User: What is the target, and where is the site?

Expert: The target is an IS1 family transposase from an unclassified Gilliamella, possibly just one domain of it. The site is mostly helical, with arginine and lysine side chains set among aromatic ones.

User: Here are the sequences.

Target: MDNVIRQLLAQYEPDLYQAILNLAQAKPTEVFQQAKAFKLWLTGLLKTAFMPCDYCHSLNTIRIGHRLNFRCKTCRRTFNPLKKYQLNKLSHHERWLPFIDLLLQGETYKTIQQQLGINANTAAKWQRYFFTLMEEQGFTLLVNYCRTKRRQRYRQTWLDINANSPHIKAK

Starting binder: SASEIYSTLFFLAEFLEDNPDFANKDDREDLLDLVWIAADDVADLISSGLDDDDELEKEMEKELEKIIKRFIDLAQ

In silico complex, binder last:
Amino acid sequence: MDNVIRQLLAQYEPDLYQAILNLAQAKPTEVFQQAKAFKLWLTGLLKTAFMPCDYCHSLNTIRIGHRLNFRCKTCRRTFNPLKKYQLNKLSHHERWLPFIDLLLQGETYKTIQQQLGINANTAAKWQRYFFTLMEEQGFTLLVNYCRTKRRQRYRQTWLDINANSPHIKAK
Amino acid sequence: SASEIYSTLFFLAEFLEDNPDFANKDDREDLLDLVWIAADDVADLISSGLDDDDELEKEMEKELEKIIKRFIDLAQ
Repeated sequence: MDNVIRQLLAQYEPDLYQAILNLAQAKPTEVFQQAKAFKLWLTGLLKTAFMPCDYCHSLNTIRIGHRLNFRCKTCRRTFNPLKKYQLNKLSHHERWLPFIDLLLQGETYKTIQQQLGINANTAAKWQRYFFTLMEEQGFTLLVNYCRTKRRQRYRQTWLDINANSPHIKAK
Repeated sequence: SASEIYSTLFFLAEFLEDNPDFANKDDREDLLDLVWIAADDVADLISSGLDDDDELEKEMEKELEKIIKRFIDLAQ
């Protein structure tokens, strides 16, 4: 199905077809810049000593405890800046950056479980939250890149499993 | 067979990836995650040479049946 559209573009709109291919190939450089920017942004969020109060917006806040909880000294409320990014329900923030690296490599949930010690269902949950975060924060190339890398890995596994079959069976 | 189970899971995942209008986003992504996790388990059986074990194959068939039932439920 995509082959017909690609053939028509290549034949009748070669400059547009080449621009589309160049955008797909731009991912090595532009995706790398987005990956670096996203990881720096997340690192800053995890290590900040100061955060404006979520309720009264006062800068008079202090980080409390081991988690990313803050207390506002003006309104005396406690807040967690991860909550507005829906990350407050995830644990083990020390594993988040390695997890992002494994996503960028297209690693399966099984490999993520083996390397980070989080079960496959947890890895799927983390992926959901981080992909949503990437999209909301404008790192849209990263989600597509990660999904494409994983699909390529599963396609290769499918080809390997069927390599000793003279006939390809479709269902 | 385990290779047929993997192929069914792979093509189901490809359908879910290529059809963003299938069900709502949360249900579609939940099902997709189940499909990939099951595909990993089947691929492990094949690579470990355990795909001839009748009990393990029956377990994979049960998991595939659950996934297909969820897919049909979401299609309605």

How do they fit together?

Expert: All structures and binding outcomes here are computed, not measured. The 76-residue minibinder uses two helices. Its first lies along the target's R151, Y154, R155 and W158, while its second runs past the target's Y109, K110 and R128.

User: What does F11V do to the binder?

Expert: It is predicted to weaken binding. F11, on the first helix, rests against the target's W158, whereas valine makes no lasting contact. The short branch probably cannot reach the indole as a phenyl ring does. A salt bridge from binder K25 to target E135 also disappears.

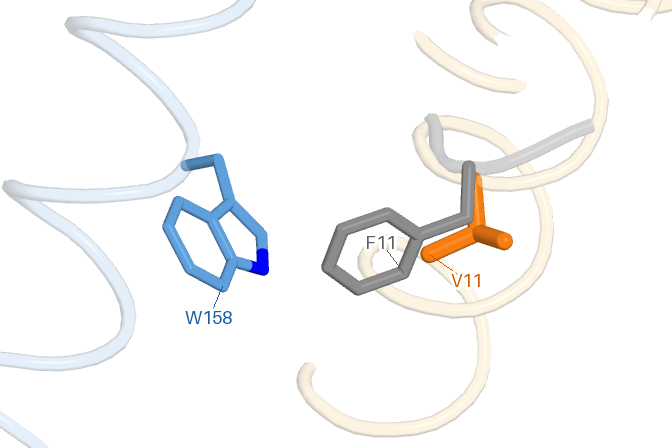
F11V beside the target's W158, with the old side chain gray, the new one orange and target residues blue. Dashes in these pictures mark polar contacts in a single prediction; the text follows the consensus of the predictions, so the two can differ.

User: How does L32Q fare?

Expert: Predicted affinity is lower. Both side chains only graze the target's R147 from the second helix, and binder W36 even gains contact with target R150, so the contacts don't explain the drop. Leucine may help hold the binder's own helices together.

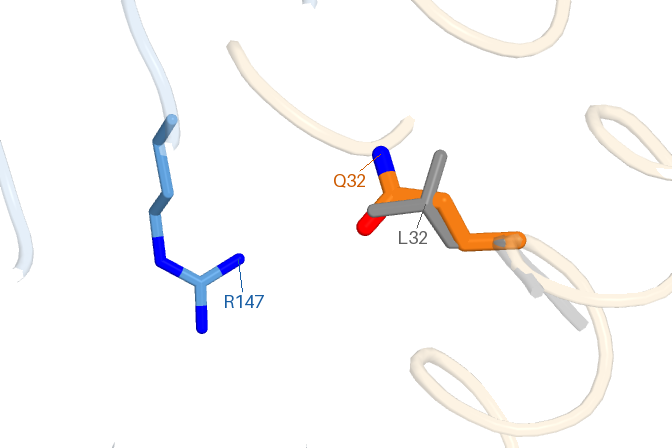
L32Q with the target's R147.

User: What about W36Q?

Expert: This substitution is expected to enhance affinity, and the variant becomes the working design. Glutamine lies against the target's Y109 and Y154, just as tryptophan does, so no new contact accounts for the gain. A slimmer, polar side chain may settle more easily between those tyrosines.

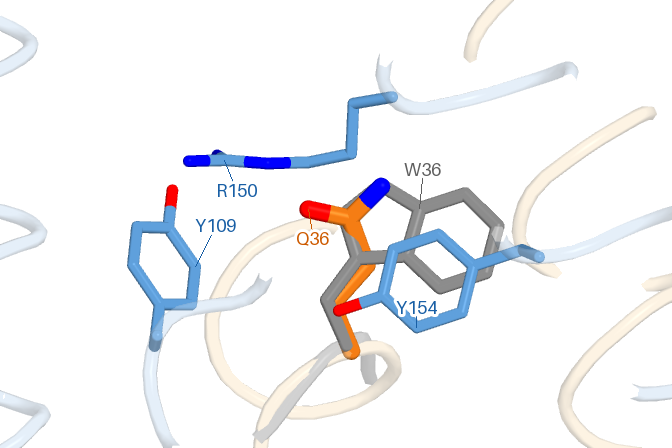
W36Q among the target's Y109, R150 and Y154.

User: What happens with D41Y?

Expert: Predicted binding is essentially unchanged, so the working design keeps D41. The aspartate, on the second helix, only brushes the target's K110 at this stage, and tyrosine finds no consistent partner. Little seems to be lost or gained.

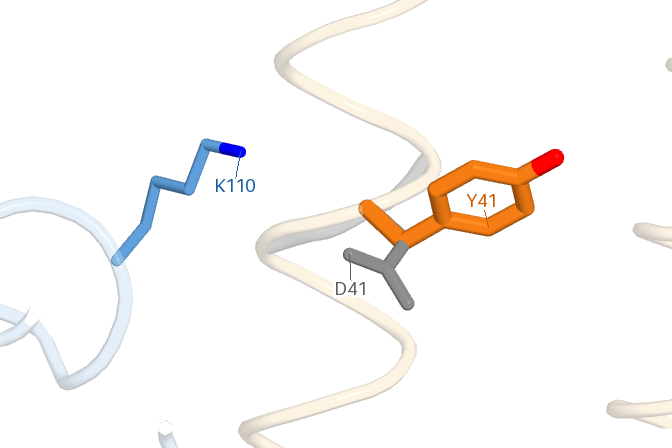
D41Y near the target's K110.

User: And D44Y?

Expert: Predicted affinity stays about level, and D44 is retained. Aspartate and tyrosine both lean against the target's K110, which suggests that a negative charge is not essential at this point on the second helix.

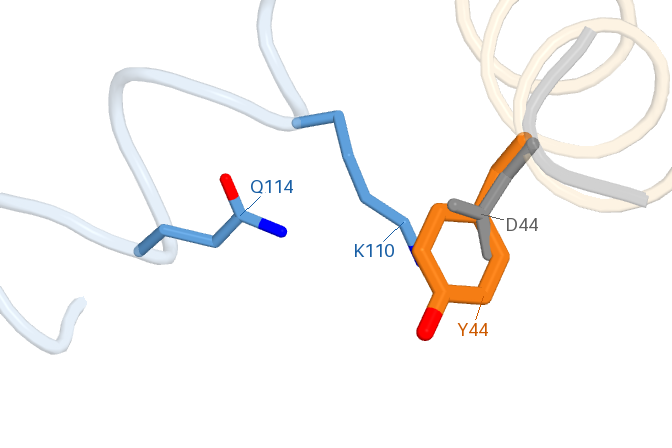
D44Y with the target's K110 and Q114.

User: What is the effect of Q36I?

Expert: It is predicted to diminish binding. Isoleucine still meets the target's Y109 and Y154 and adds R150, while binder E17 gains salt bridges to R147 and R150. However, binder E29 loses its salt bridge to R128, D33 its hydrogen bond to Y109, and D40 its packing against K110. A branched, wholly nonpolar side chain may shift how the second helix sits.

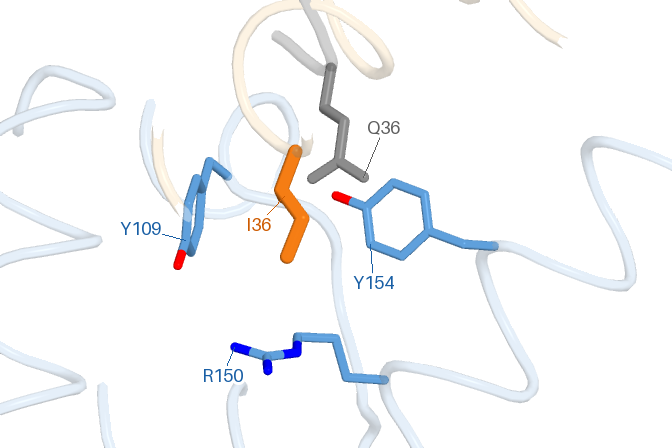
Q36I among the target's Y109, R150 and Y154.

User: How does A39D turn out?

Expert: Predicted binding is sharply reduced. Alanine and aspartate each make only glancing contact with the target's Y154, so the contacts offer no explanation. Possibly this spot on the second helix is too enclosed for a charge, which is costly to remove from water.

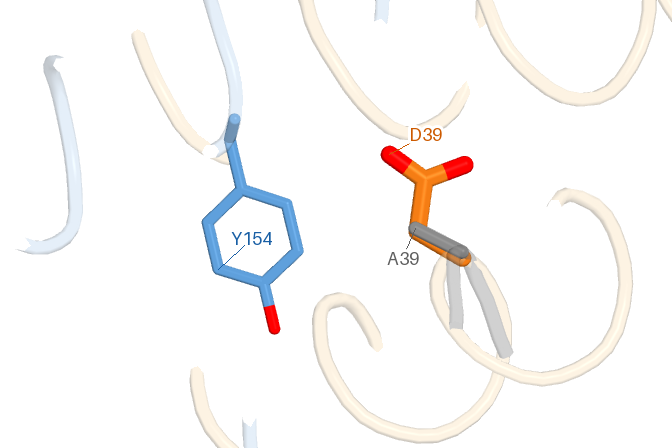
A39D next to the target's Y154.

User: What does S3N do?

Expert: It leaves predicted binding about the same, and S3 stays. Near the start of the first helix, serine scarcely reaches the target's I161. Asparagine sits more fully against it, but that contact appears to add little.

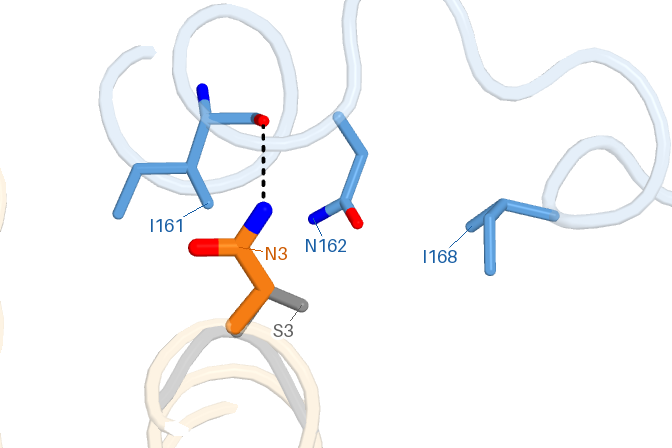
S3N with the target's I161, N162 and I168.

User: And S3K?

Expert: Predicted affinity is again little changed, so serine remains. Lysine also lies against the target's I161, while binder K25 loses its salt bridge to target E135. Position 3 seems peripheral enough to accept polar side chains of different lengths and charges.

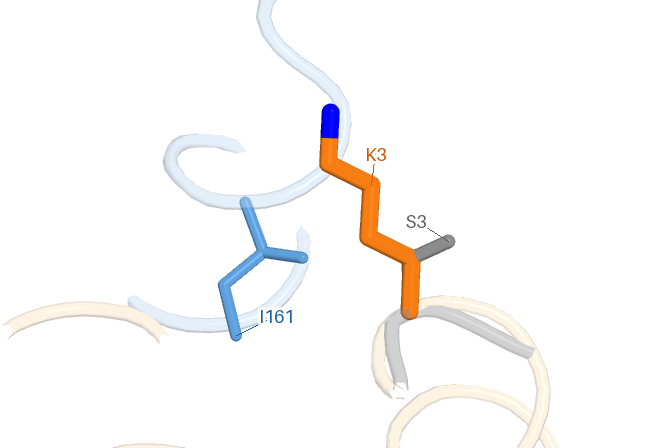
S3K beside the target's I161, with the old binder laid onto the new pose.

User: What comes of I37F?

Expert: It is predicted to strengthen binding, and it joins Q36 in the working design. From the second helix, isoleucine touches the target's Y109, A120 and N121. Phenylalanine keeps these and extends to A124, probably because a broad ring better covers the surface left open by the small alanines.

Binder D33 gives up contact with A124 and settles against Y109, and binder E29 gains a backbone hydrogen bond with R128. The salt bridge from K25 to target E135 is lost here too, so it appears dispensable.

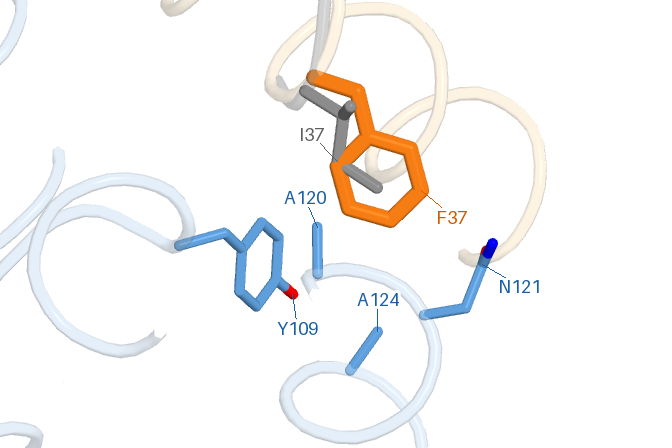
I37F against the target's Y109, A120, N121 and A124.

User: What about L32E?

Expert: This substitution is expected to reduce affinity. Unlike leucine, glutamate forms a salt bridge with the target's R147. Binder E17 also pairs with R147, Q36 hydrogen bonds to R150, and D44 touches K110, but E29 loses its own bridge to R147. Since glutamine also lowers predicted affinity here, leucine's nonpolar bulk may matter more than an added charge pair.

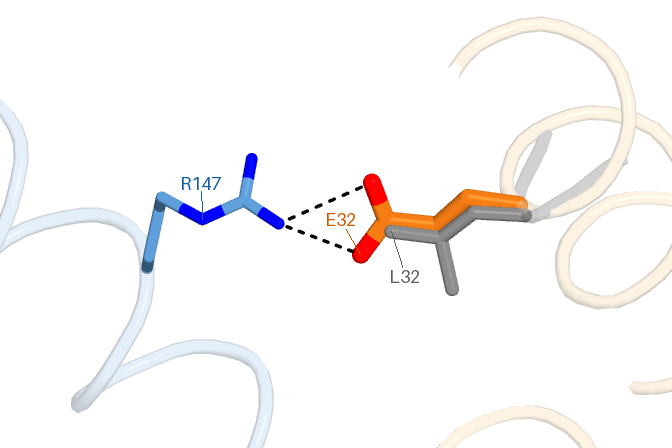
L32E with the target's R147.

User: How does F37N compare?

Expert: Predicted affinity is lower, so F37 stays. Asparagine only skims the target's Y109 and A120 and no longer reaches N121 or A124. Binder Q36 also loses touch with Y109, although D44 gains contact with K110. The order of phenylalanine, isoleucine and then asparagine suggests that this patch favors broad nonpolar cover.

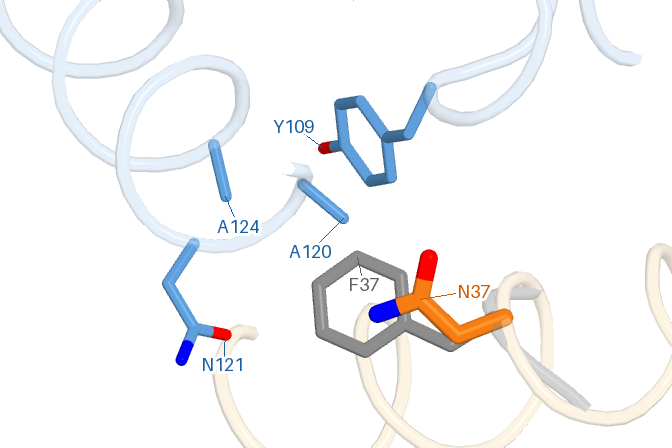
F37N with the target's Y109, A120, N121 and A124.

User: What does Q36Y do?

Expert: Predicted binding is roughly unchanged, and the working design keeps Q36. Tyrosine retains the target's Y109 and Y154 and adds R150, while binder A39 meets Y154 and E17 pairs with R147. A ring is therefore tolerated. Glutamine and tyrosine both end in a polar group, which may suit this spot better than isoleucine's hydrocarbon or tryptophan's wide double ring.

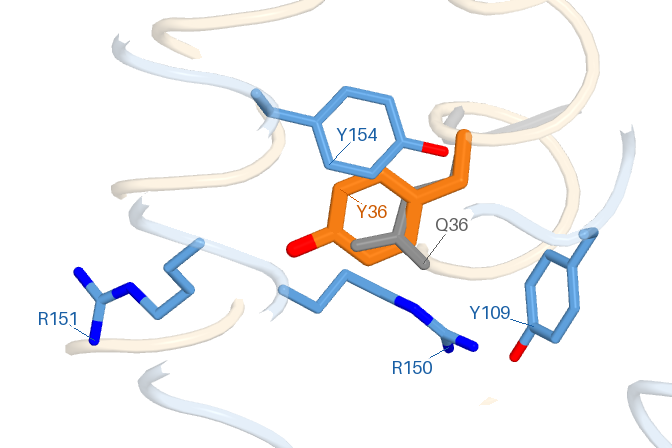
Q36Y among the target's Y109, R150, R151 and Y154.

User: And D26N?

Expert: Predicted affinity hardly moves, so D26 is kept. Early in the second helix, the aspartate is only in marginal contact with the target's R128, and asparagine has no regular partner. This charge seems to contribute little.

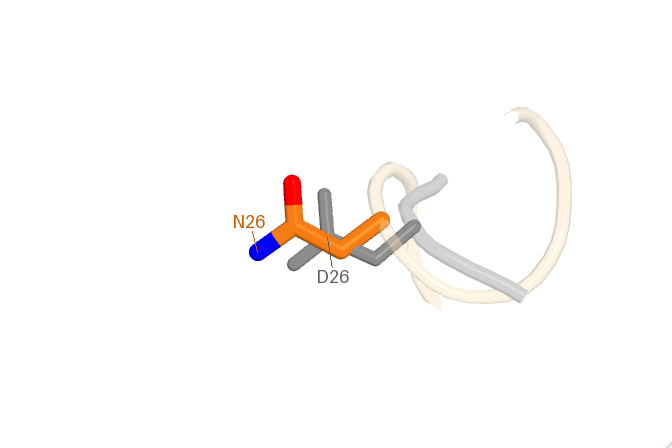
D26N, with no target residue close enough to be drawn.

User: What happens with S7T?

Expert: Predicted binding is much the same, and S7 remains. Both hydroxyls hydrogen bond to the target's W158 from the first helix. Threonine also presses against that ring, and binder D44 gains contact with K110, with no evident benefit.

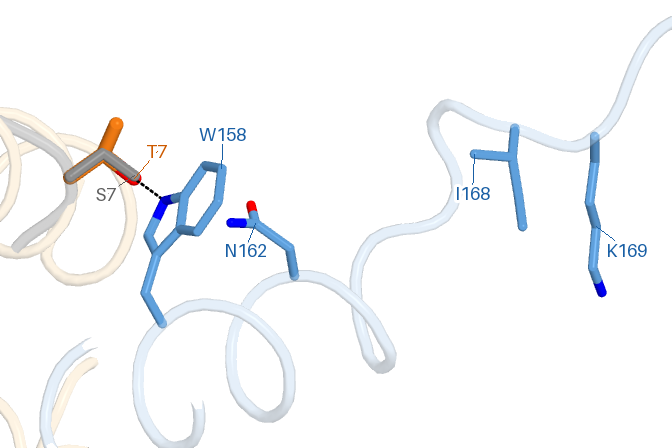
S7T with the target's W158, N162, I168 and K169.

User: Which design is best overall?

Expert: The one carrying W36Q and I37F, whose predicted affinity is much higher than the starting binder's and whose interface is modelled with confidence.

Final binder: SASEIYSTLFFLAEFLEDNPDFANKDDREDLLDLVQFAADDVADLISSGLDDDDELEKEMEKELEKIIKRFIDLAQ

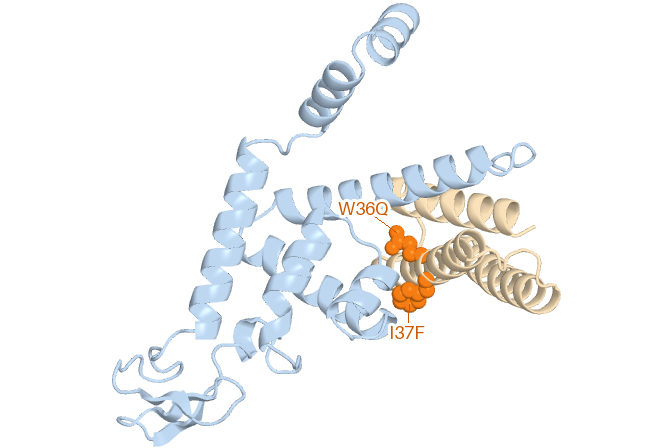
The whole final complex, with the target pale blue, the binder pale orange and side chains that differ from the start as orange spheres.

User: What does this target want from a binder?

Expert: The predictions favor aromatic cover flanked by acidic side chains. On the binder's first helix, Y6, F10 and F11 gather around the target's W158, and a hydroxyl at position 7 hydrogen bonds to it. Binder E14 and D18 pair with target R151, and E14 also with R155. On the second helix, E29, D30 and D33 pair with target R128, while D40 hydrogen bonds to Y154 and the K110 backbone. Of these, only positions 7 and 11 are tested by substitution.

The clearest modelled preferences are a large nonpolar ring at binder position 37 and glutamine or tyrosine at 36. Positions 3, 26, 41 and 44 tolerate the changes tried, even though D41 pairs with target K110 in the final model. The predictions argue against shrinking F11, making L32 or F37 polar, placing isoleucine or tryptophan at 36 and, above all, putting aspartate in place of A39.